Target, a DUF5710 domain-containing protein from Xenorhabdus: KHMLRIDLNVPDDEYEQARKLGARWDAAAQIWYIDNSVDPTPFMNWLPFYNVHAEYWYLAQTQASCPHCHKHTTVTAFMLPAGHQLLEADNGDEPGTEVDYTEQDSPAFLFYIADIPSLVRNVLPGFHHRLRKAVSQRLRRQHWINHCEHCDVQQDDTELFAEVGGAFFSCVQRASGSYSAASYRSAVCGVL

Starting minibinder: MLRIFVYTPAMFRRLRGRPRDRDDDDNDIFIEYLMEKFPGLSPEQVRRRLKKAFLKLLKKEIKR

Predicted complex (target, then binder):
């Protein structure tokens, strides 16, 4: 009931195999996918890696001061309520421990996002041109990055999410050290 | 349902000081980190474990 669509990473020379197994082609997104109508087991080798899973999610918006042009720009983030799941990458020191998803008991903002499924990208039209995939100086890798609406300069995720004074700093939702600050009140719940 | 891949602190440590390489995609760096947890497995075997964990999650969601 909760799984509706999973994008698949199908190499160009395996398209016919995917089609024969029952995957569907999304021409707008240029990607193969499956949904709840098929058993996902035959598609295991094409499954993407997602280390975050959430039944409910929000898009939060607030204002950040652009470090280049000094104007205020809207920045957007994914915010997850408690109950979301993370694939554990470091689960202690036990040898042979299986990799599995564990439920988180606190809300979180997501940053340094490497990959977003096509269905989620399709519902971001109002934010897409400011939040887009680009190579960051800090990570030297592509990830989804906010850009200033005035000068198009990247708004660094570490500064936004992990440093005091950042627009999305702290899981306790403080913008200036006050609990009454509502730095992300314009949230839209995304479900599908 | 939101399913996203994010860089984790463990991945940041492996990216720092690492030359940008034609072989480096985000999954490869995550696989290398996990190979420390599963000594003796090939990268393909670790990838299979990751995909099995995701498949297990998907099957639970279908049953609901």
């Amino acid at each position: 009931k909760h799984m509706l669509r999973i994008d698949l990473n199908v190499p160009d020379d395996e398209y016919e195999q995917a089609r024969k197994l029952g995957a569907r082609w999304d021409a707008a997104a240029q990607i193969w996918y499956i949904d709840n109508s098929v058993d996902p087991t035959p598609f295991m080798n094409w499954l993407p890696f997602y280390n975050v899973h959430a039944e409910y999610w929000y898009l939060a918006q607030t204002q950040a001061s652009c470090p280049h042009c000094h104007k205020h720009t809207t920045v957007t983030a994914f915010m997850l309520p408690a109950g979301h799941q993370l694939l554990e990458a470091d689960n202690g020191d036990e040898p042979g421990t299986e990799v599995d998803y564990t439920e988180q008991d606190s809300p979180a903002f997501l940053f340094y996002i490497a990959d977003i499924p096509s269905l989620v990208r399709n519902v971001l039209p109002g934010f897409h041109h400011r939040l887009r995939k680009a190579v960051s100086q800090r990570l030297r890798r592509q990830h989804w990055i906010n850009h200033c609406e005035h000068c198009d300069v990247q708004q660094d995720d570490t500064e936004l999410f992990a440093e005091v004074g950042g627009a999305f700093f702290s899981c306790v939702q403080r913008a200036s050290g006050s609990y009454s600050a509502a730095s992300y009140r314009s949230a839209v719940c995304g479900v599908l | 349902m939101l399913r996203i891949f994010v860089y984790t602190p463990a991945m940041f440590r492996r990216l720092r000081g690492r030359p940008r390489d034609r072989d480096d995609d985000d999954n490869d760096i995550f696989i290398e980190y996990l190979m420390e947890k599963f000594p003796g497995l090939s990268p393909e075997q670790v990838r299979r474990r990751l995909k099995k964990a995701f498949l297990k999650l998907l099957k639970k969601e279908i049953k609901r």

All structures and binding changes described here were computed, not observed.

## Mutant 1: M1P

The binder's Met1 lay against target His53 and Glu55 and formed a backbone hydrogen bond with target Leu192. After M1P, the binder showed a predicted gain in affinity over the starting design. Pro1 only grazed target His2, but the binder shifted, and its Ile4 replaced Leu2 as the backbone partner of target Ala54. The gain may have reflected this rearrangement more than any proline contact. M1P was carried forward.

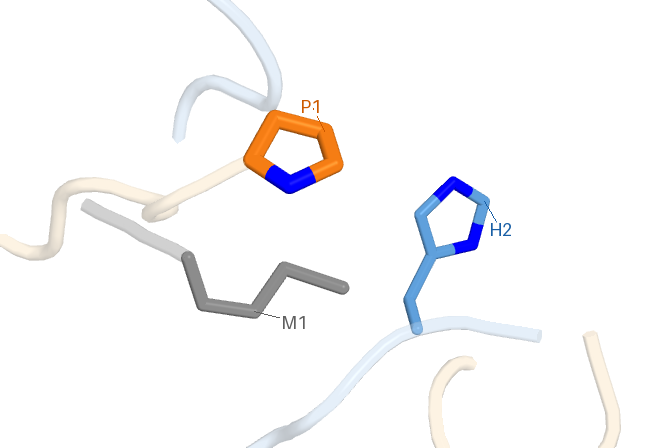
M1P near target His2, with the old binder overlaid on the new pose (old side chain gray, new orange, target residues blue). Only one of the repeated predictions is pictured each time, with dashes for its possible hydrogen bonds; the discussion ignores those that don't recur across predictions.

## Mutant 2: R3F+F5K

In the binder's strand, Arg3 hydrogen-bonded to target His2, while Phe5 touched target Leu4, Ile6, Tyr50 and His53. R3F+F5K was predicted to be a stronger binder than the best design so far. The pose shifted again: Phe3 took over Phe5's largely hydrophobic patch, and Lys5 paired its backbone with target Ala114 and Asp115. Filling the patch while pairing the strand probably helped, though neither mutation was tested alone. Both were kept.

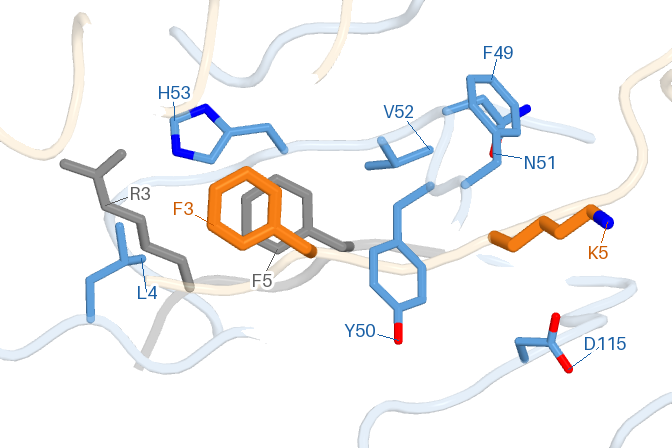
R3F+F5K near target Leu4, Tyr50, His53 and Asp115, with the old binder overlaid on the new pose.

## Mutant 3: V6I

Binder Val6 touched target Val52, Leu110 and Ile113, and its backbone hydrogen-bonded to target Asn51. The computed consequence of V6I was preserved binding. Isoleucine kept these contacts except Leu110, so its extra carbon apparently offered nothing. Valine stayed.

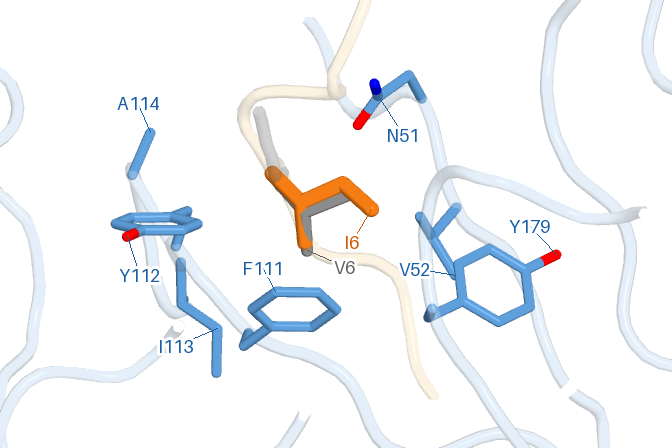
V6I beside target Asn51, Val52 and Ile113.

## Mutant 4: D25P+F38L

In the binder's loops, Asp25 had no lasting target contact, while Phe38 rested on target Ala89, Thr97, Glu98 and Val99. According to the prediction, D25P+F38L made the binder no better or worse at holding the target. Leu38 reached only Ala89 and Thr97, suggesting that the ring's wider coverage was dispensable. The pair was set aside.

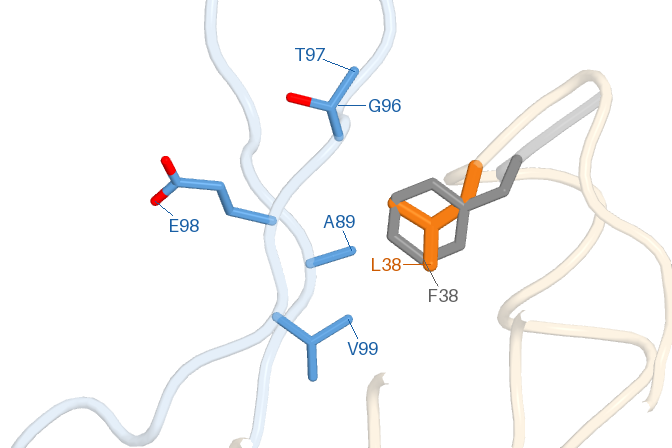
F38L beside target Ala89, Thr97, Glu98 and Val99.

## Mutant 5: L2S+K5R

Binder Leu2 touched target Trp57 and Val120, and binder Lys5 lay along target Tyr50, Ala114 and Asp115. Predicted affinity following L2S+K5R turned out lower. Ser2 hydrogen-bonded to Trp57 and Arg5 formed a salt bridge with Asp115, but the leucine's packing vanished, and binder Ile4 lost packing against target Val52 and Ile113. The polar gains may not have repaid these hydrophobic losses. Both mutations were dropped.

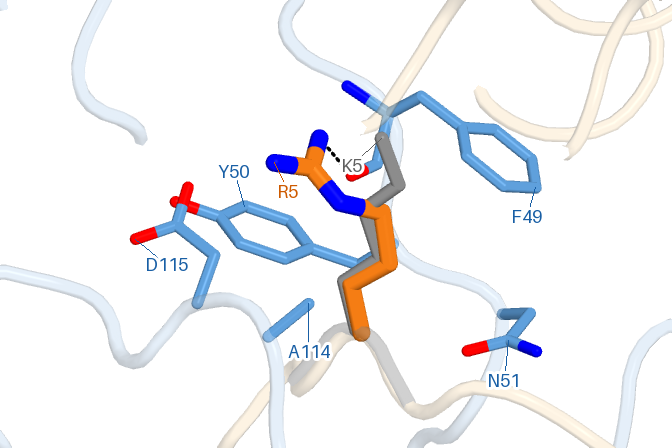
K5R beside target Phe49, Tyr50 and Asp115.

## Mutant 6: K51M

Lys51, in the binder's third helix, touched target Met44 and hydrogen-bonded to the backbone of target Asn45. Judged against the best design so far, K51M conferred no change in modelled binding. Methionine contacted target Met44, Leu47 and Phe49, perhaps offsetting the lost hydrogen bond with nonpolar contact. Lysine was retained.

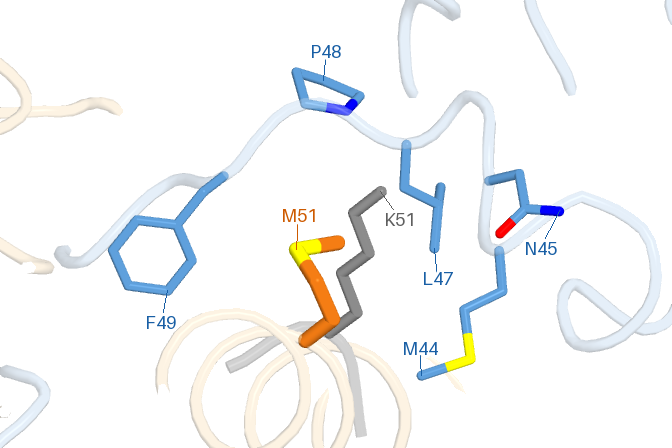
K51M among target Met44, Asn45, Leu47 and Phe49.

## Mutant 7: K51V

K51V put a short, branched side chain in place of the same lysine, next to target Met44 and Asn45. The mutant showed parity in predicted affinity with the best design so far. Val51 touched target Met44 and Leu47, and the position appeared to tolerate quite different side chains. K51V was not adopted.

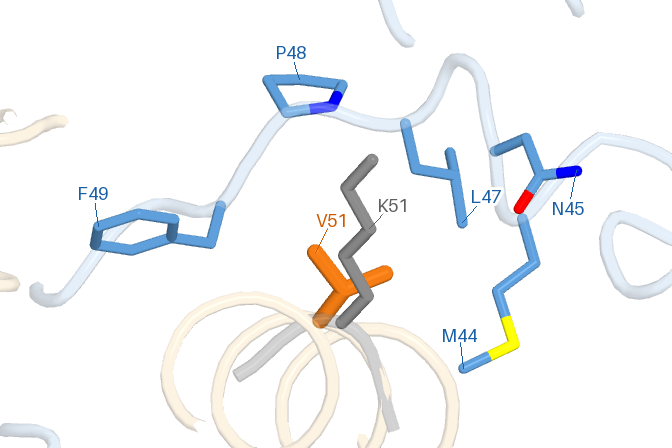
K51V among target Met44, Asn45 and Leu47.

## Mutant 8: P1M+R49K

Binder Pro1 now touched target Glu55, and binder Arg49 hydrogen-bonded to the backbone of target Thr97. P1M+R49K was modelled as an equally effective binder. Met1 touched target His53 and paired with the Glu55 backbone, while Lys49 kept the Thr97 bond and reached target Val99. Proline's earlier advantage may therefore have depended on the original strand sequence. Neither mutation was kept.

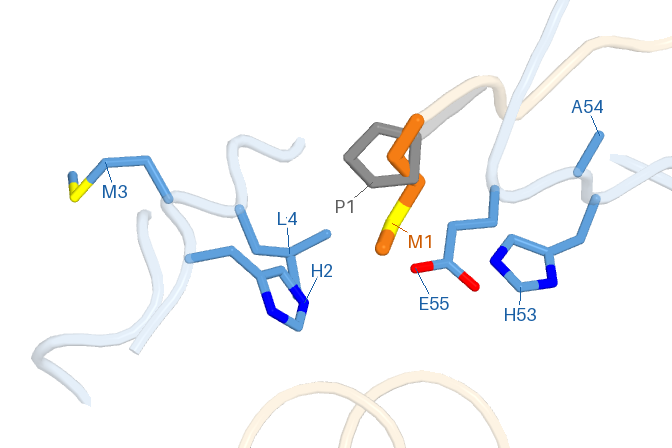
P1M near target His53 and Glu55.

## Mutant 9: K5Y+R49L

Binder Lys5 contacted target Tyr50, Ala114 and Asp115, and binder Arg49 bonded to target Thr97. The predicted result of K5Y+R49L was preserved binding. Tyr5 maintained the backbone pairing and added target Phe49 and Asn51, while Leu49 traded the hydrogen bond for contact with target Gly96. Neither positive charge seemed essential. The best design so far was unchanged.

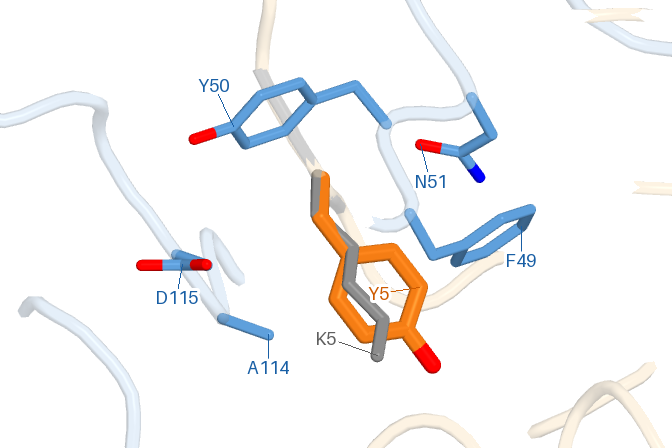
K5Y beside target Phe49, Tyr50 and Asn51.

## Mutant 10: F30L+F38L

Phe30, in the binder's second helix, touched target Phe49 and Asn51, and binder Phe38 covered target Ala89 and Thr97 through Val99. According to the prediction, F30L+F38L made the binder better at holding the target. Leu30 kept only Asn51, and Leu38 only Ala89 and Thr97. However, binder Lys5 and Arg47 now reached target Phe49, and binder Leu34 reached target Leu87. The smaller side chains may have let their neighbours settle closer. F38L had been neutral alongside D25P, which pointed toward F30L without isolating it. Both leucines were carried forward.

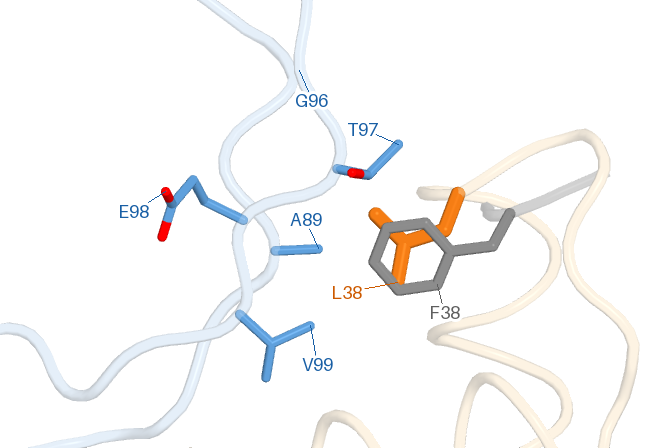
F38L near target Ala89, Thr97 and Val99.

## Mutant 11: L57V

Leu57, in the binder's third helix, sat against target His53 and Tyr101. Computed affinity following L57V turned out unchanged. Valine reached both residues, which probably explained why the shorter side chain sufficed. Leucine stayed.

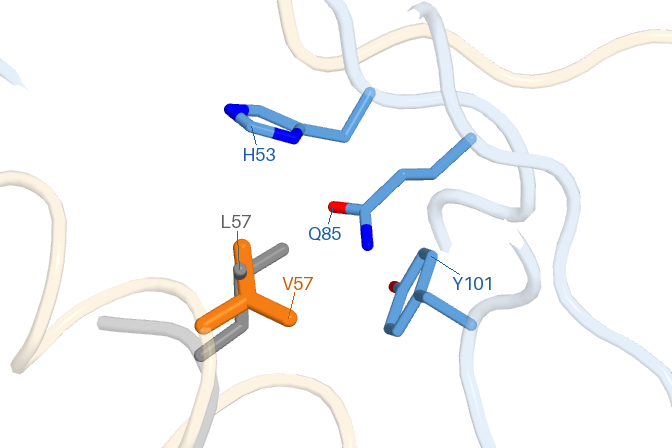
L57V beside target His53 and Tyr101.

## Mutant 12: L30T+F54M

Binder Leu30 touched target Asn51, and binder Phe54 nestled against target Ile6, Leu47, Pro48 and Tyr50. Judged against the best design so far, L30T+F54M conferred diminished binding in the prediction. Thr30 made no persistent contact, whereas Met54 kept the ring's partners. Threonine's poorer fit to a helix, its lost contact or methionine's flexibility could each have contributed. The pair was dropped.

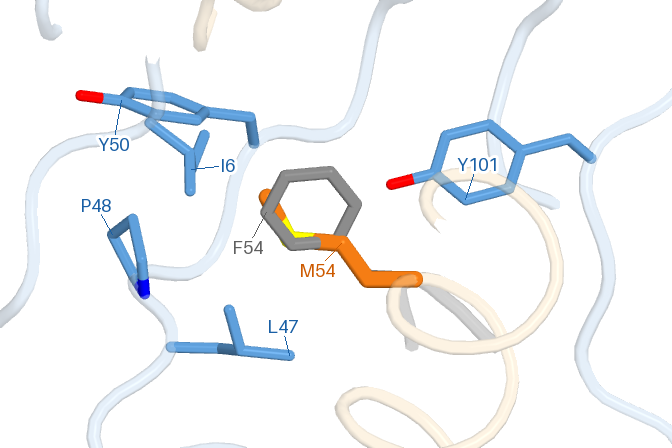
F54M among target Ile6, Leu47, Pro48 and Tyr50.

## Mutant 13: V6Y+F54I

Binder Val6 contacted target Val52, Leu110 and Ile113, while binder Phe54 occupied the patch around target Ile6 and Tyr50. After V6Y+F54I, the binder showed a predicted loss in affinity. Tyr6 added target Phe111, but Ile54 kept only Leu47 from its patch, touching target Phe49 and Tyr101 instead. Binder Phe3 also lost target Leu4 and Ile6. Disruption of both aromatic sites was a plausible cause, although the mutations' effects could not be separated. Neither was kept.

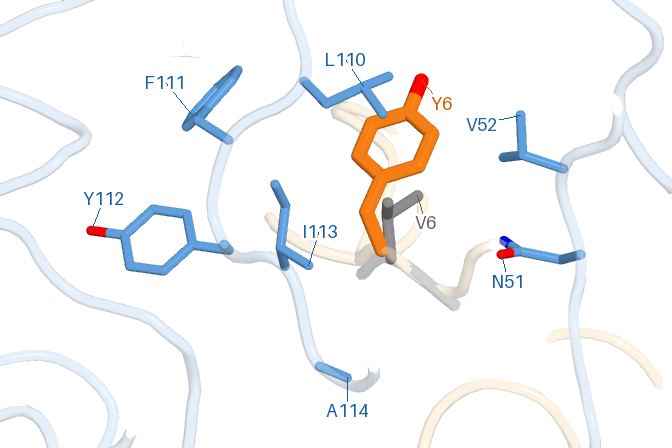
V6Y among target Val52, Leu110, Phe111 and Ile113.

## Mutant 14: R49K

Binder Arg49 bonded to the backbone of target Thr97 and touched target Val99. As a variant of the best design so far, R49K was predicted to bind equally well. Lysine kept Val99 and exchanged the hydrogen bond for a salt bridge with target Glu98, apparently an even trade. Arginine was retained.

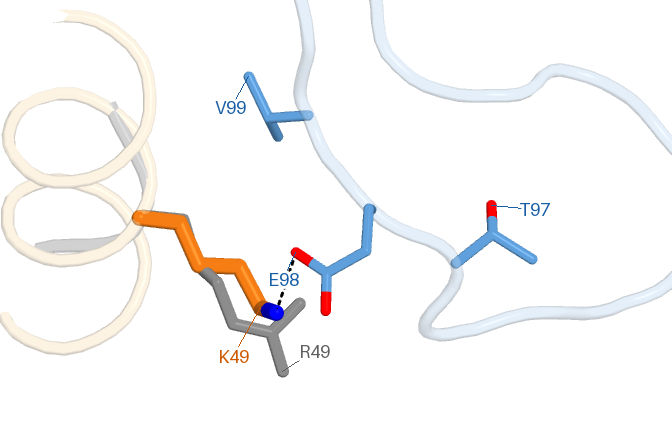
R49K beside target Thr97, Glu98 and Val99.

## Mutant 15: K5V+M35A

Binder Lys5 lay across target Phe49, Tyr50, Ala114 and Asp115, whereas Met35, in the binder's second helix, had no stable target contact. The predicted consequence of K5V+M35A was greatly weakened binding. Val5 kept the backbone pairing but no longer packed against Phe49 or Asp115, and Ala35 stayed off the interface. Valine may have been too short, or Met35 may have supported the binder's fold; the contacts alone did not explain so large a loss. Both mutations were discarded.

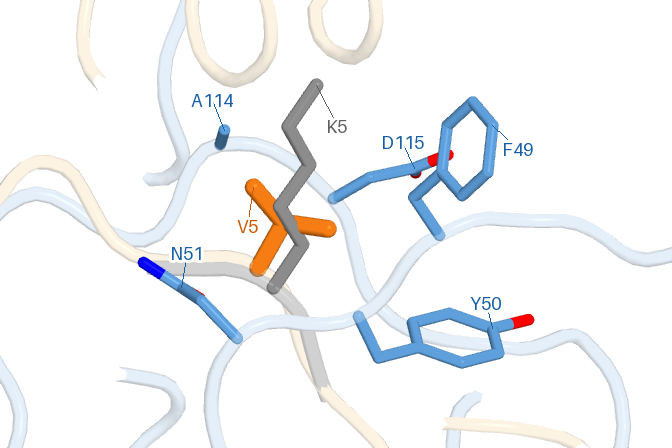
K5V beside target Phe49, Tyr50, Ala114 and Asp115.

## Final design and target preferences

The best design overall carried M1P+R3F+F5K+F30L+F38L and was predicted to bind far better than the starting design.

Final sequence: PLFIKVYTPAMFRRLRGRPRDRDDDDNDILIEYLMEKLPGLSPEQVRRRLKKAFLKLLKKEIKR

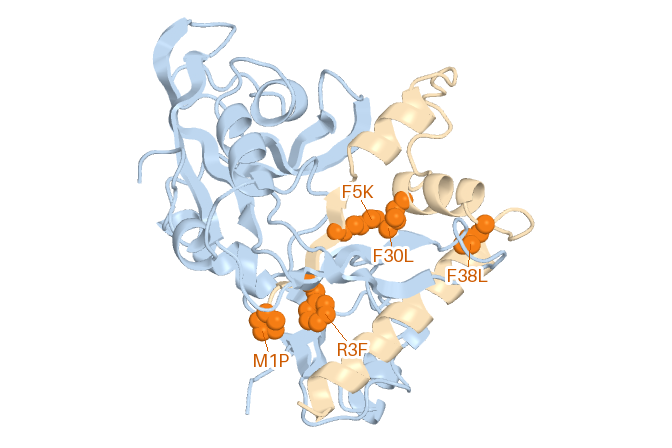
The final complex, with the target pale blue, the binder pale orange and side chains differing from the start as orange spheres.

The predictions favored a binder whose strand, residues 2 to 7, paired its backbone with target segments around Val52 and Ala114. Hydrophobic Leu2, Phe3, Ile4 and valine or isoleucine at position 6 suited this strand, with a long side chain such as lysine or tyrosine at position 5. In the binder's third helix, Phe54, Leu55 and Leu58 covered the nonpolar surface around target Ile6, Pro40 and Leu47. Leucines at binder positions 30 and 38 were together preferred to phenylalanines, while positions 49, 51 and 57 tolerated the replacements tried.

The disfavored changes all came in pairs: L2S+K5R, L30T+F54M, V6Y+F54I and especially K5V+M35A. With individual blame uncertain, the predictions argued against replacing binder Phe54, putting small polar residues at positions 2 and 30, or shortening positions 5 and 35 together.